Target, 30S ribosomal protein S23 from Bacteria: MSFKELDLWEKSIELVTDIYSLTKKFPKSEIYGLTMQMRRAAVSIPSNIAEGNGRGSSKEFIQFLIVSRGSLTELMTQVEISKRLGFIPKDESKDLLEKMERIMMMLNKLITTLRSKLNS
Starting binder, a 63-residue minibinder: DAREDLKKLYARFKKIQPKLRKIAKEEGGDNKEVYKLFRAARAFFRSQLRKIEEDEKKKKKKK

Predicted structure:
């Protein structure tokens, strides 16, 4: 459990770094649009994982993980939009979306594991 | 090994902090989200370290 939480958090931090680097290349007209929105969504993911982990109960942790999952879904949509607008090359967007899908699977698995603990 | 894993993660995070800060400053963006992340990360590392220390204390009492 502890290693899964650390790995998930580390992967989400890597995602933040990727999003900041990617959006650095976006048009300046997007500073208060997609650039800001995507960076906010990306930061929310590891922030809520860490906050939930610090609460000390599985029930509270699940609530924060659900928020992280929502932010990840929002970010996936924004990456797809950015791809269709031509801000991101197709191959880079594919690799980024695959990374986010792996994080989504890790989040879902952790939520399932924690719910299992509450029901036992 | 849990302590070593946490040390490695902390070291990587320390390398990431100035990179994120620099990018945010260069674009004139609001650094509030980055500081929020740093605060949450410190709490996370503190929580994980406490769990490790408690575990190590229990193992020492058995010796």
């Amino acid at each position: 459990m502890s290693f899964k939480e650390l790995d998930l958090w580390e992967k989400s931090i890597e995602l933040v770094t990727d999003i900041y680097s990617l959006t650095k290349k976006f048009p300046k007209s997007e500073i208060y649009g997609l650039t800001m929105q995507m960076r906010r969504a990306a930061v929310s993911i590891p922030s809520n994982i860490a906050e939930g982990n610090g609460r000390g109960s599985s029930k509270e942790f699940i609530q924060f993980l659900i928020v992280s999952r929502g932010s990840l879904t929002e970010l996936m949509t924004q990456v797809e939009i950015s791809k269709r607008l031509g801000f991101i090359p197709k191959d880079e967007s594919k690799d980024l979306l695959e990374k986010m899908e792996r994080i989504m699977m890790m989040l879902n698995k952790l939520i399932t594991t924690l719910r299992s603990k509450l029901n036992s | 090994d849990a302590r070593e894993d946490l040390k490695k993660l902390y070291a990587r995070f320390k390398k990431i902090q100035p990179k994120l800060r620099k990018i945010a400053k260069e674009e004139g963006g609001d650094n509030k989200e980055v500081y929020k992340l740093f605060r949450a990360a410190r709490a996370f590392f503190r929580s994980q370290l406490r769990k490790i220390e408690e575990d190590e204390k229990k193992k020492k009492k058995k010796k």

The binder lies against the target's helices with two helices of its own, joined by a loop. The middle of the site is greasy, formed by the target's Leu6, Trp9, Ile13, Val16, Tyr20, Val43 and Pro46. Charged and polar residues surround it: Glu5, Asp7, Glu10, Lys24, Arg39, Arg40, Glu51 and Asn53. In the starting design, binder residues Leu9, Phe13, Ile16, Leu20 and Ile23 on the first helix and Val34, Leu37, Ala41, Phe44 and Phe45 on the second face the greasy part, while Arg12, Glu26, Glu27 and Gln48 make polar contacts around it. Every structure and every verdict below is computed, not measured in a laboratory. The starting design is the first baseline, and each step is compared with the baseline of the moment.

The first step combines E27G and L37Q. Glu27, in the binder's loop, rests on the target's Lys24 and forms a salt bridge with Arg39. Leu37, in the second helix, sits against Ile13 and Pro46. The double mutant is predicted to bind worse, so the baseline stays. The model no longer places the binder with confidence, so there are no new contacts to read. A likely reason is that glycine gives up a charge facing Arg39 while glutamine brings polarity to a greasy spot, though the two effects can't be separated.

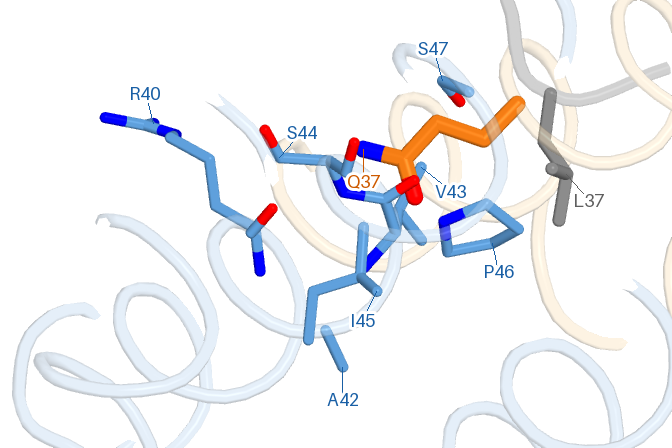
L37Q laid onto the starting pose, near the target's Val43, Pro46 and Ser47, with the old side chain gray, the new one orange and target residues blue. Throughout, dashed lines are the polar contacts of just the one model drawn; only those that persist from model to model count as bonds in the text.

The next step makes three mutations, R12K, I23Q and E33M. Arg12 pairs with the target's Glu10, Ile23 lies on Tyr20, and Glu33 only grazes Arg40 and Val43. This variant underperforms in silico and is set aside. Again the predicted pose is too uncertain to show what replaces the old contacts. Lysine keeps the positive charge at position 12, so the polar glutamine beside Tyr20 may be the costlier change, but nothing here isolates it.

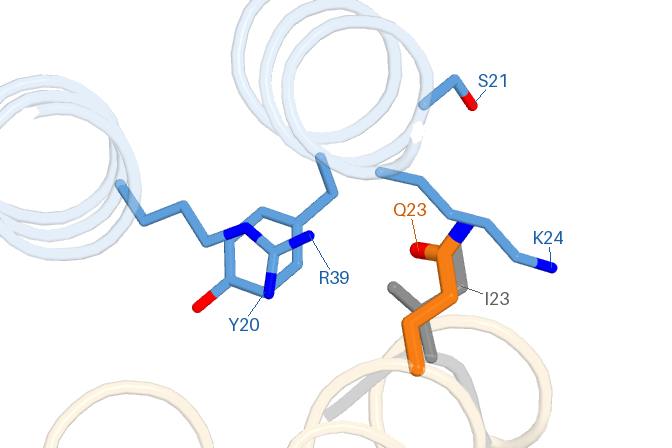
I23Q beside the target's Tyr20, Ser21, Lys24 and Arg39.

Step three turns to the loop and the start of the second helix with E26R, E27D and E33Q. Glu26 forms a salt bridge with the target's Lys24, Glu27 bridges to Arg39 and touches Lys24, and Glu33 makes only slight contact with Arg40 and Val43. The trio is predicted to be neutral, and the baseline is kept. Asp27 holds the bridge to Arg39 and Gln33 now rests on Arg40, but Arg26 sits close to Lys24, and the binder's Ile16 loses Ile13. Placing like charges together probably offsets whatever the other changes offer.

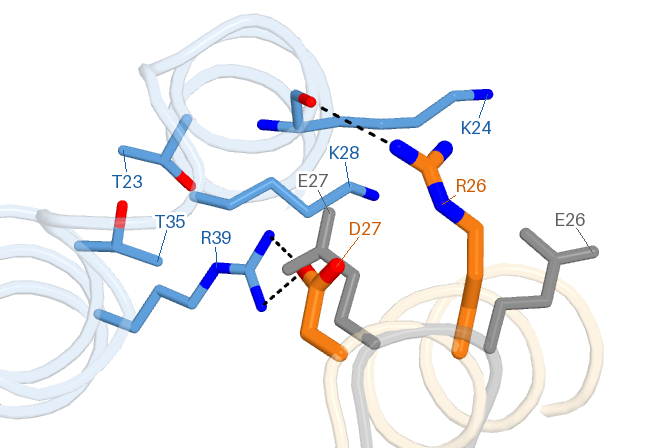
E27D and E26R near the target's Lys24, Lys28 and Arg39.

L37E and A41V come next, both in the second helix. Leu37 covers the target's Ile13 and Pro46, and Ala41 sits against Trp9. The pair is expected to be a much weaker binder, and neither mutation is carried forward. No reliable arrangement of the complex emerges. Burying a negative charge against Ile13 and Pro46 is a plausible cause, with the added bulk at position 41 a possible contributor.

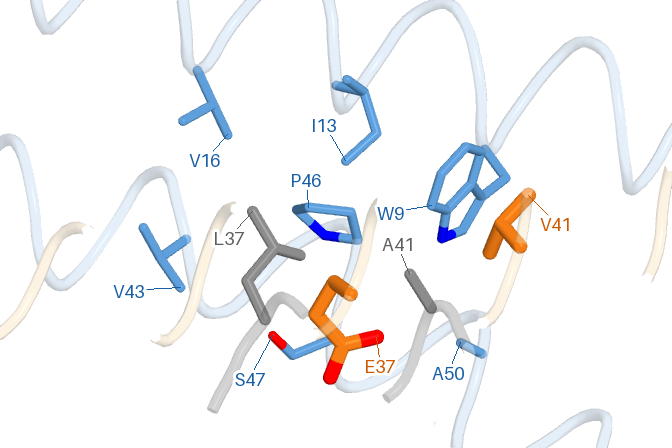
L37E and A41V facing the target's Trp9, Ile13, Val43 and Pro46.

The fifth step joins E33Q, L37S and F45H. Glu33 skims Arg40 and Val43, Leu37 fills the space by Ile13 and Pro46, and Phe45 lies on the target's Trp9. Together they are predicted to be strongly deleterious, so the baseline does not move. The model gives no trustworthy contacts for the mutant. Since E33Q was also part of the neutral trio, the likelier trouble is the loss of greasy surface at 37, at 45 or at both.

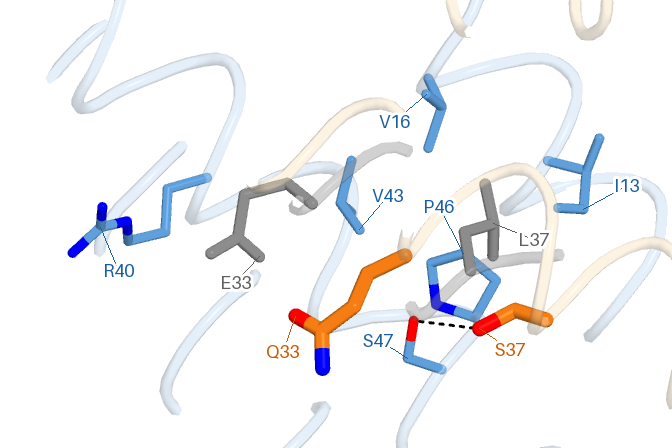
L37S and E33Q near the target's Ile13, Arg40, Val43 and Pro46.

Now K19P and V34A are tried. Lys19, in the first helix, lies along the target's Thr17, and Val34, in the second, touches Tyr20. The double mutant is predicted to bind far worse and is dropped. Its placement on the target is unclear. Proline commonly disrupts a helix when placed inside one, which may matter more here than trimming valine to alanine.

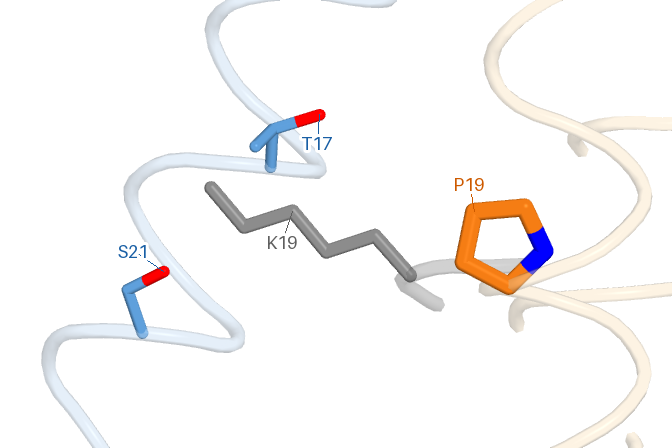
K19P laid onto the baseline pose, near the target's Thr17 and Ser21.

Step seven pairs D5P with L37Q. Asp5, near the start of the first helix, makes only slight contact with the target's Phe3; Leu37 has its usual place on Ile13 and Pro46. This combination is expected to be a far weaker binder, and the baseline stands. As in the first step, where L37Q came with E27G, the pose is not dependable. Polarity at 37 and a helix-unfriendly proline at 5 could both contribute.

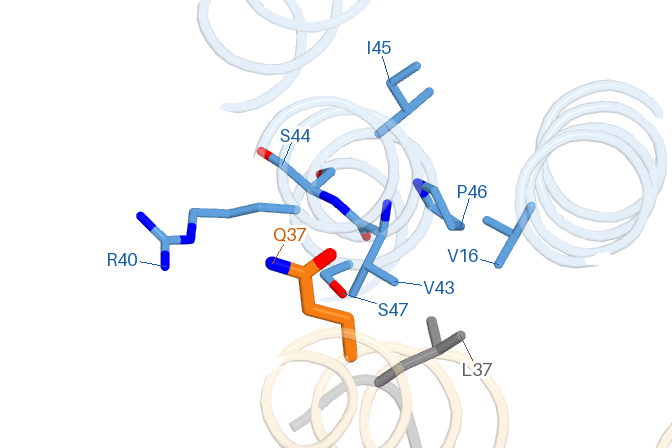
L37Q laid onto the baseline pose, near the target's Val16, Val43 and Pro46.

The eighth step is I16V with E33L. Ile16 packs on the target's Ile13, and Glu33 has only loose contact with Arg40 and Val43. The pair outperforms the baseline in silico and becomes the new baseline, so Val16 and Leu33 are carried forward. Val16 now touches Thr17 instead of Ile13, Leu33 lies over Arg39 and Arg40, and Lys19 lets go of Thr17. The leucine probably gains by covering the greasy stretches of the arginine side chains, although the step doesn't separate it from I16V.

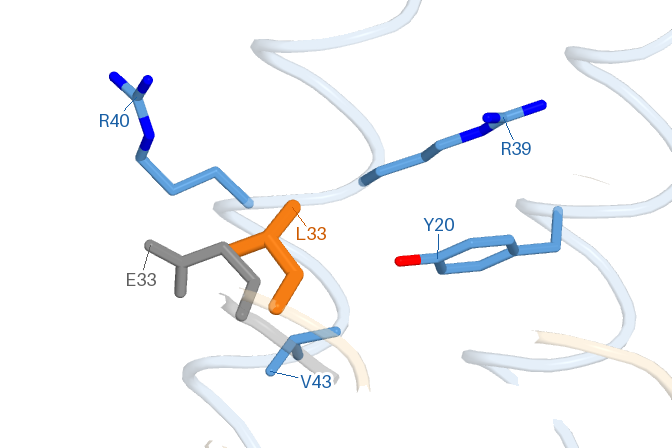
E33L over the target's Arg39, Arg40 and Val43.

I23Y and A41V are added to that design. Ile23 lies on the target's Tyr20 and Lys24, and Ala41 on Trp9. The result is predicted to bind worse, and both are discarded. Tyr23 keeps the old contacts and adds Ser21, and Val41 still meets Trp9, yet Phe13 loses Trp9 and Ile13, and Glu27 loses its bridge to Arg39. The larger side chains may push their neighbours out of place.

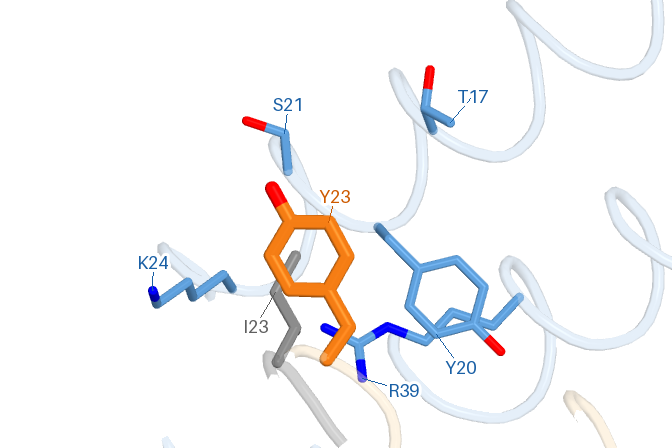
I23Y beside the target's Tyr20, Ser21 and Lys24.

Step ten changes three greasy residues: L20M, L33H and L37A. Leu20 touches the target's Thr17 and Tyr20, Leu33 covers Arg39 and Arg40, and Leu37 now reaches Val43 as well as Ile13 and Pro46. The triple mutant is predicted to be severely harmful, so the baseline is unchanged. No confident set of contacts replaces the old one. Methionine is still greasy, so the shrinking at 37 and the more polar histidine at 33 are the likelier causes.

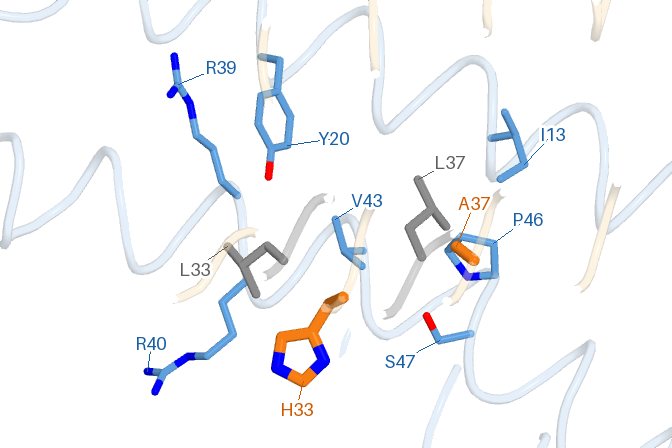
L37A and L33H near the target's Ile13, Arg39, Arg40 and Pro46.

K36R and A43I follow, both in the second helix. Neither Lys36 nor Ala43 has a lasting contact with the target. This pair is predicted to bind far better, and the baseline now includes Arg36 and Ile43. Arg36 rests on Ser44 and Ser47, and Ile43 on Glu51. The binder also settles differently: Lys8 reaches Phe3, and Arg12 touches Leu6 and bridges to Asp7, while Leu9 and Phe13 give up some contacts. Two idle positions now have side chains long or bulky enough to touch the target, which may be what steadies the new pose.

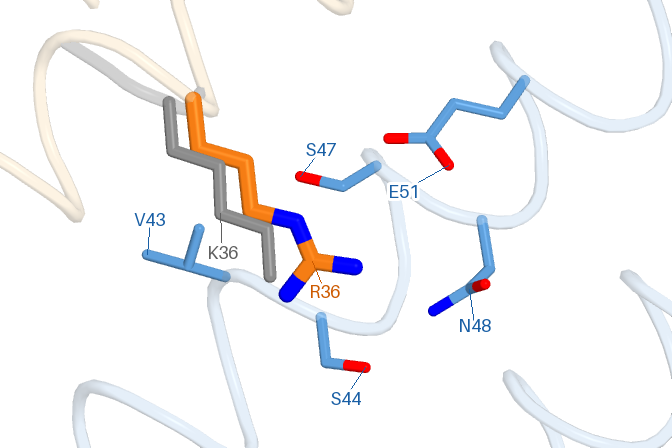
K36R near the target's Ser44, Ser47 and Glu51.

Next, L9P is combined with E26M. Leu9, in the first helix, has only a light touch on the target's Phe3 and Leu6 in this pose, and Glu26 bridges to Lys24. The double mutant is expected to be a much weaker binder, and the baseline is retained. Pro9 touches nothing steadily, Met26 moves onto Tyr20, and Phe13 loses Trp9. Proline's poor fit within a helix is a likely reason, alongside the lost charge pairing at Lys24.

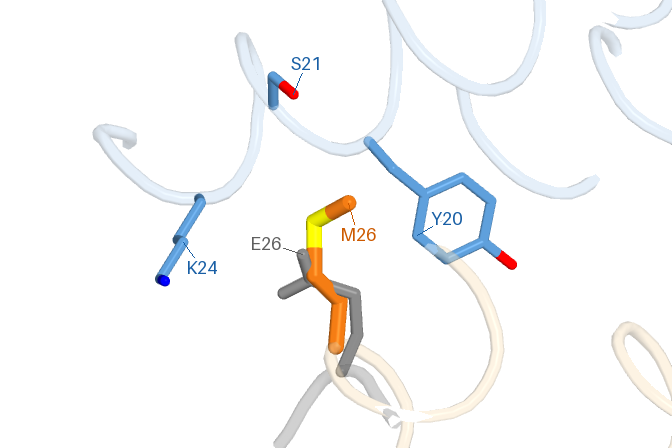
E26M near the target's Tyr20 and Lys24.

I23L and S47G make up the following step. Ile23 packs on the target's Val16, Thr17 and Tyr20, while Ser47 touches Asn53 and hydrogen-bonds to it, including to its backbone. The pair is predicted to be harmless but no improvement, so neither is adopted. Leu23 keeps Thr17 and Tyr20, and Gly47 hardly meets Asn53. Elsewhere Leu37 trades Ile13 for Val16, Ile43 gains Ala50, and Lys19 loses Thr17. Leucine is as greasy as isoleucine, which fits the small effect at 23, and small gains elsewhere may balance the lost hydrogen bonds.

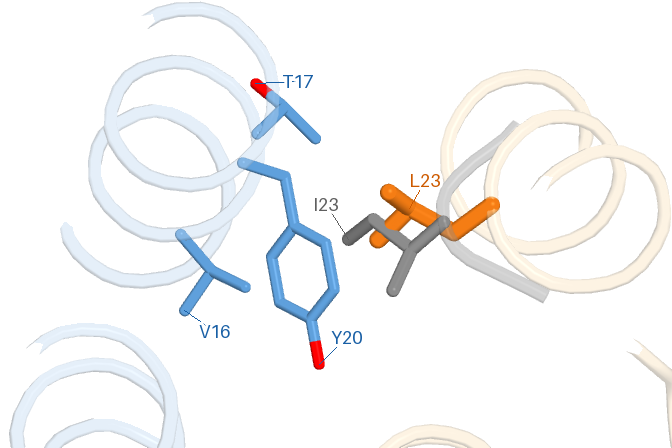
I23L near the target's Val16, Thr17 and Tyr20.

Another step brings in D5E, K22R and R36Y. Asp5 touches the target's Met1, Lys22 barely reaches Ser21, and Arg36 lies on Ser44 and Ser47. The trio underperforms by a wide margin in silico and goes no further. Glu5 and Arg22 have no steady partner, and Tyr36 keeps only Ser47. The pose shifts too: Lys8 leaves Phe3, and Arg12 loses Leu6 and its bridge to Asp7, though Leu9, Phe13 and Leu20 pick up contacts. Losing the Arg12 charge pair may be part of the cost, whichever mutation sets off the shift.

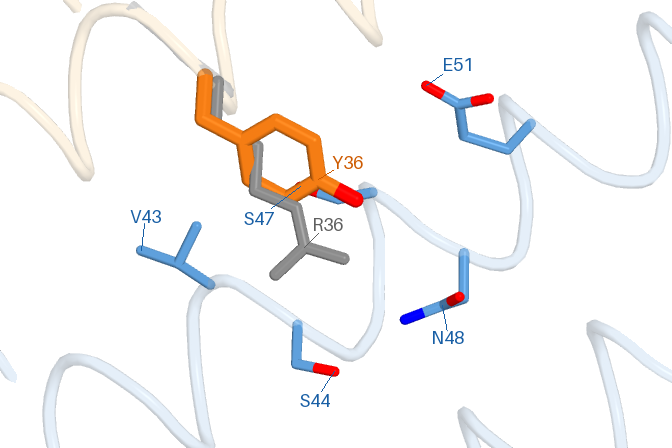
R36Y near the target's Val43, Ser44 and Ser47.

Position 36 changes again in the fifteenth step, R36E, together with L9I. Arg36 sits on the target's Ser44 and Ser47, and Leu9 lightly on Phe3 and Leu6. The prediction is neutral, and the baseline keeps both original residues. Glu36 packs on Val43 and Ser47 and hydrogen-bonds to Ser47, while Ile9 moves onto Met1 and Phe3. Both new residues find partners of a suitable kind, which probably explains why so little changes.

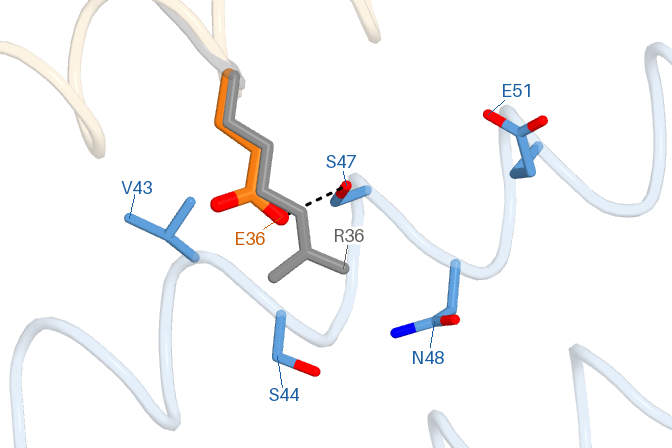
R36E near the target's Val43, Ser44, Ser47 and Glu51.

I43K and F44M alter neighbouring residues. Ile43 packs on the target's Glu51, and Phe44 fills a broad patch made by Glu5, Leu6, Trp9, Ala50 and Asn53. The double mutant is predicted to bind worse, and the baseline is left alone. Lys43 scarcely touches Glu51 despite its opposite charge. Met44 gains Met1 but gives up Glu5 and Leu6, and the shifted pose costs Arg12 its contacts with Leu6 and Asp7. Swapping a broad aromatic ring for a slimmer chain may leave the patch less well filled.

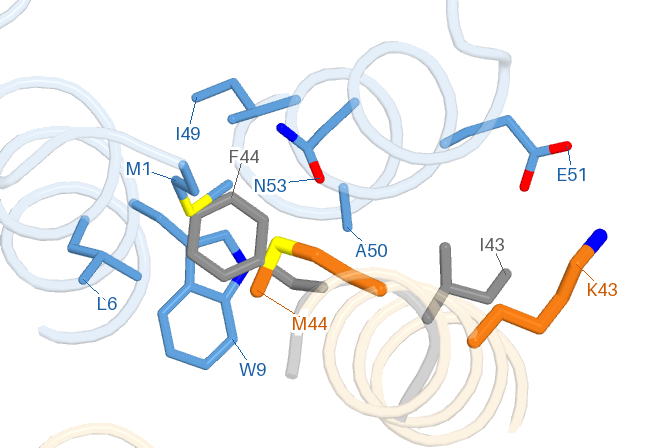
F44M and I43K near the target's Leu6, Trp9, Glu51 and Asn53.

L37Y and A41M enlarge two residues in the second helix. Leu37 packs on the target's Ile13 and Val43, and Ala41 on Trp9. The pair is predicted to be very damaging, and the baseline is kept. The model can't settle on a pose. Both replacements can make greasy contacts, so the likelier problem is size: there may be no room for the extra bulk.

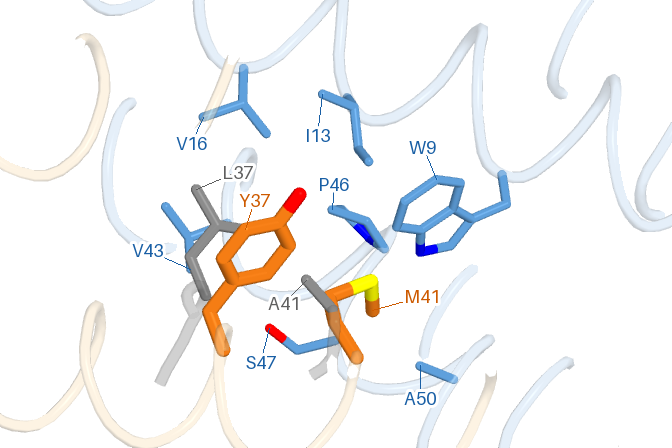
L37Y and A41M facing the target's Trp9, Ile13, Val43 and Pro46.

K8E, K51Q and K63Q remove three positive charges. Lys8 lies on the target's Phe3, Lys51 bridges to Glu5, and Lys63, in the tail, has no steady contact. The trio is predicted to be beneficial, so Glu8, Gln51 and Gln63 join the baseline. Glu8 still lies on Phe3, Gln51 exchanges the bridge for contact with Met1, and Gln63 remains free. The contacts alone don't explain the gain, and no single mutation can be credited.

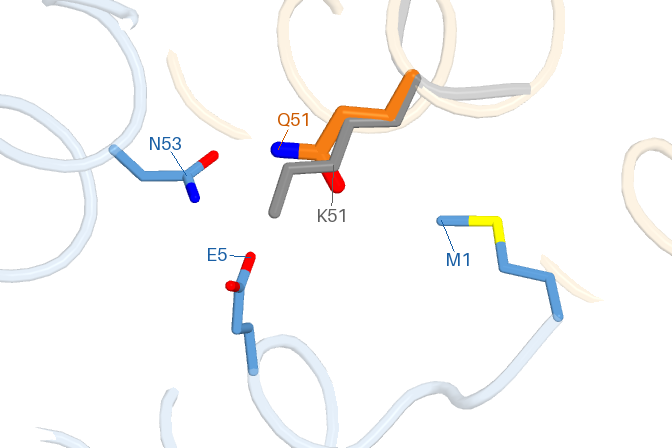
K51Q near the target's Met1, Glu5 and Asn53.

K32P and A41Y are tested on this design. Lys32, at the start of the second helix, has no steady target contact, and Ala41 rests on Trp9. The double mutant is expected to be a far weaker binder, and the baseline holds. Tyr41 still packs on Trp9, but Glu8 loses Phe3, and Arg12 loses Leu6 and Asp7, even as Leu9 and Arg36 gain contacts. Tyrosine's bulk, in a place held by alanine, may force the binder to shift.

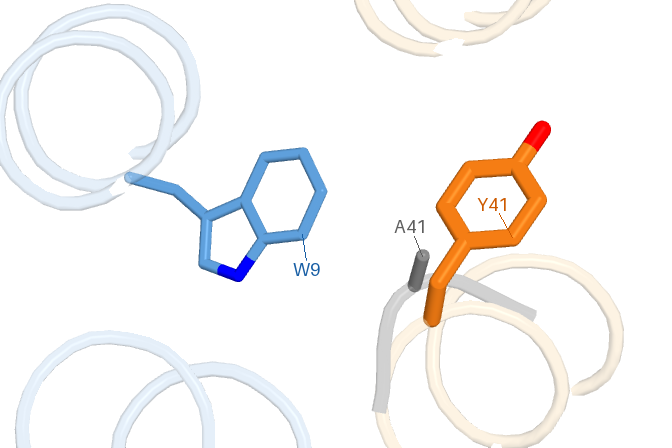
A41Y against the target's Trp9.

The best design overall is therefore the one from the K8E/K51Q/K63Q step, which also carries I16V, E33L, K36R and A43I. It is predicted to bind far better than the starting design.

Final binder: DAREDLKELYARFKKVQPKLRKIAKEEGGDNKLVYRLFRAARIFFRSQLRQIEEDEKKKKKKQ

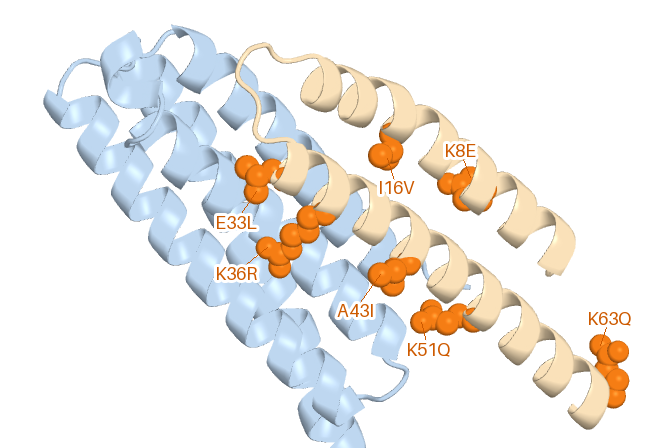
The whole final complex, target pale blue and binder pale orange, with the side chains that differ from the start shown as orange spheres.

What this target wants, as far as the predictions show, is a greasy core with well-placed charges around it. Binder position 37 faces the target's Ile13, Val43 and Pro46, and the predictions favor leucine there: polar, charged, smaller and larger replacements all appear in losing variants, though always alongside other mutations. Position 41, against Trp9, seems to want something small, since valine, methionine and tyrosine all appear only in weaker combinations. Position 44 favors phenylalanine for the patch around Leu6 and Trp9. Position 23, near Tyr20, accepts isoleucine or leucine, while glutamine and tyrosine come with losses.

Around this core, leucine at 33 suits the surface of Arg39 and Arg40, and isoleucine at 43 goes with contact to Glu51. Position 36 is more forgiving, taking arginine or glutamate but faring badly in the one combination with tyrosine. Arginine at 12 can pair with Asp7 and Glu10, and several weaker variants lose its link to Asp7. Glutamate at 26 pairs with Lys24, although a variant with arginine there holds level, so that bridge looks useful rather than essential. Glutamate at 8 and glutamine at 51 belong to the best design, but their separate worth is unknown.

The clearest things to avoid are polar or oversized residues facing the greasy core and proline within the helices, since every variant containing a new proline is predicted to do far worse. Because each step changes several residues at once, these are preferences to test one mutation at a time, and only experiments can show whether any of these designs binds.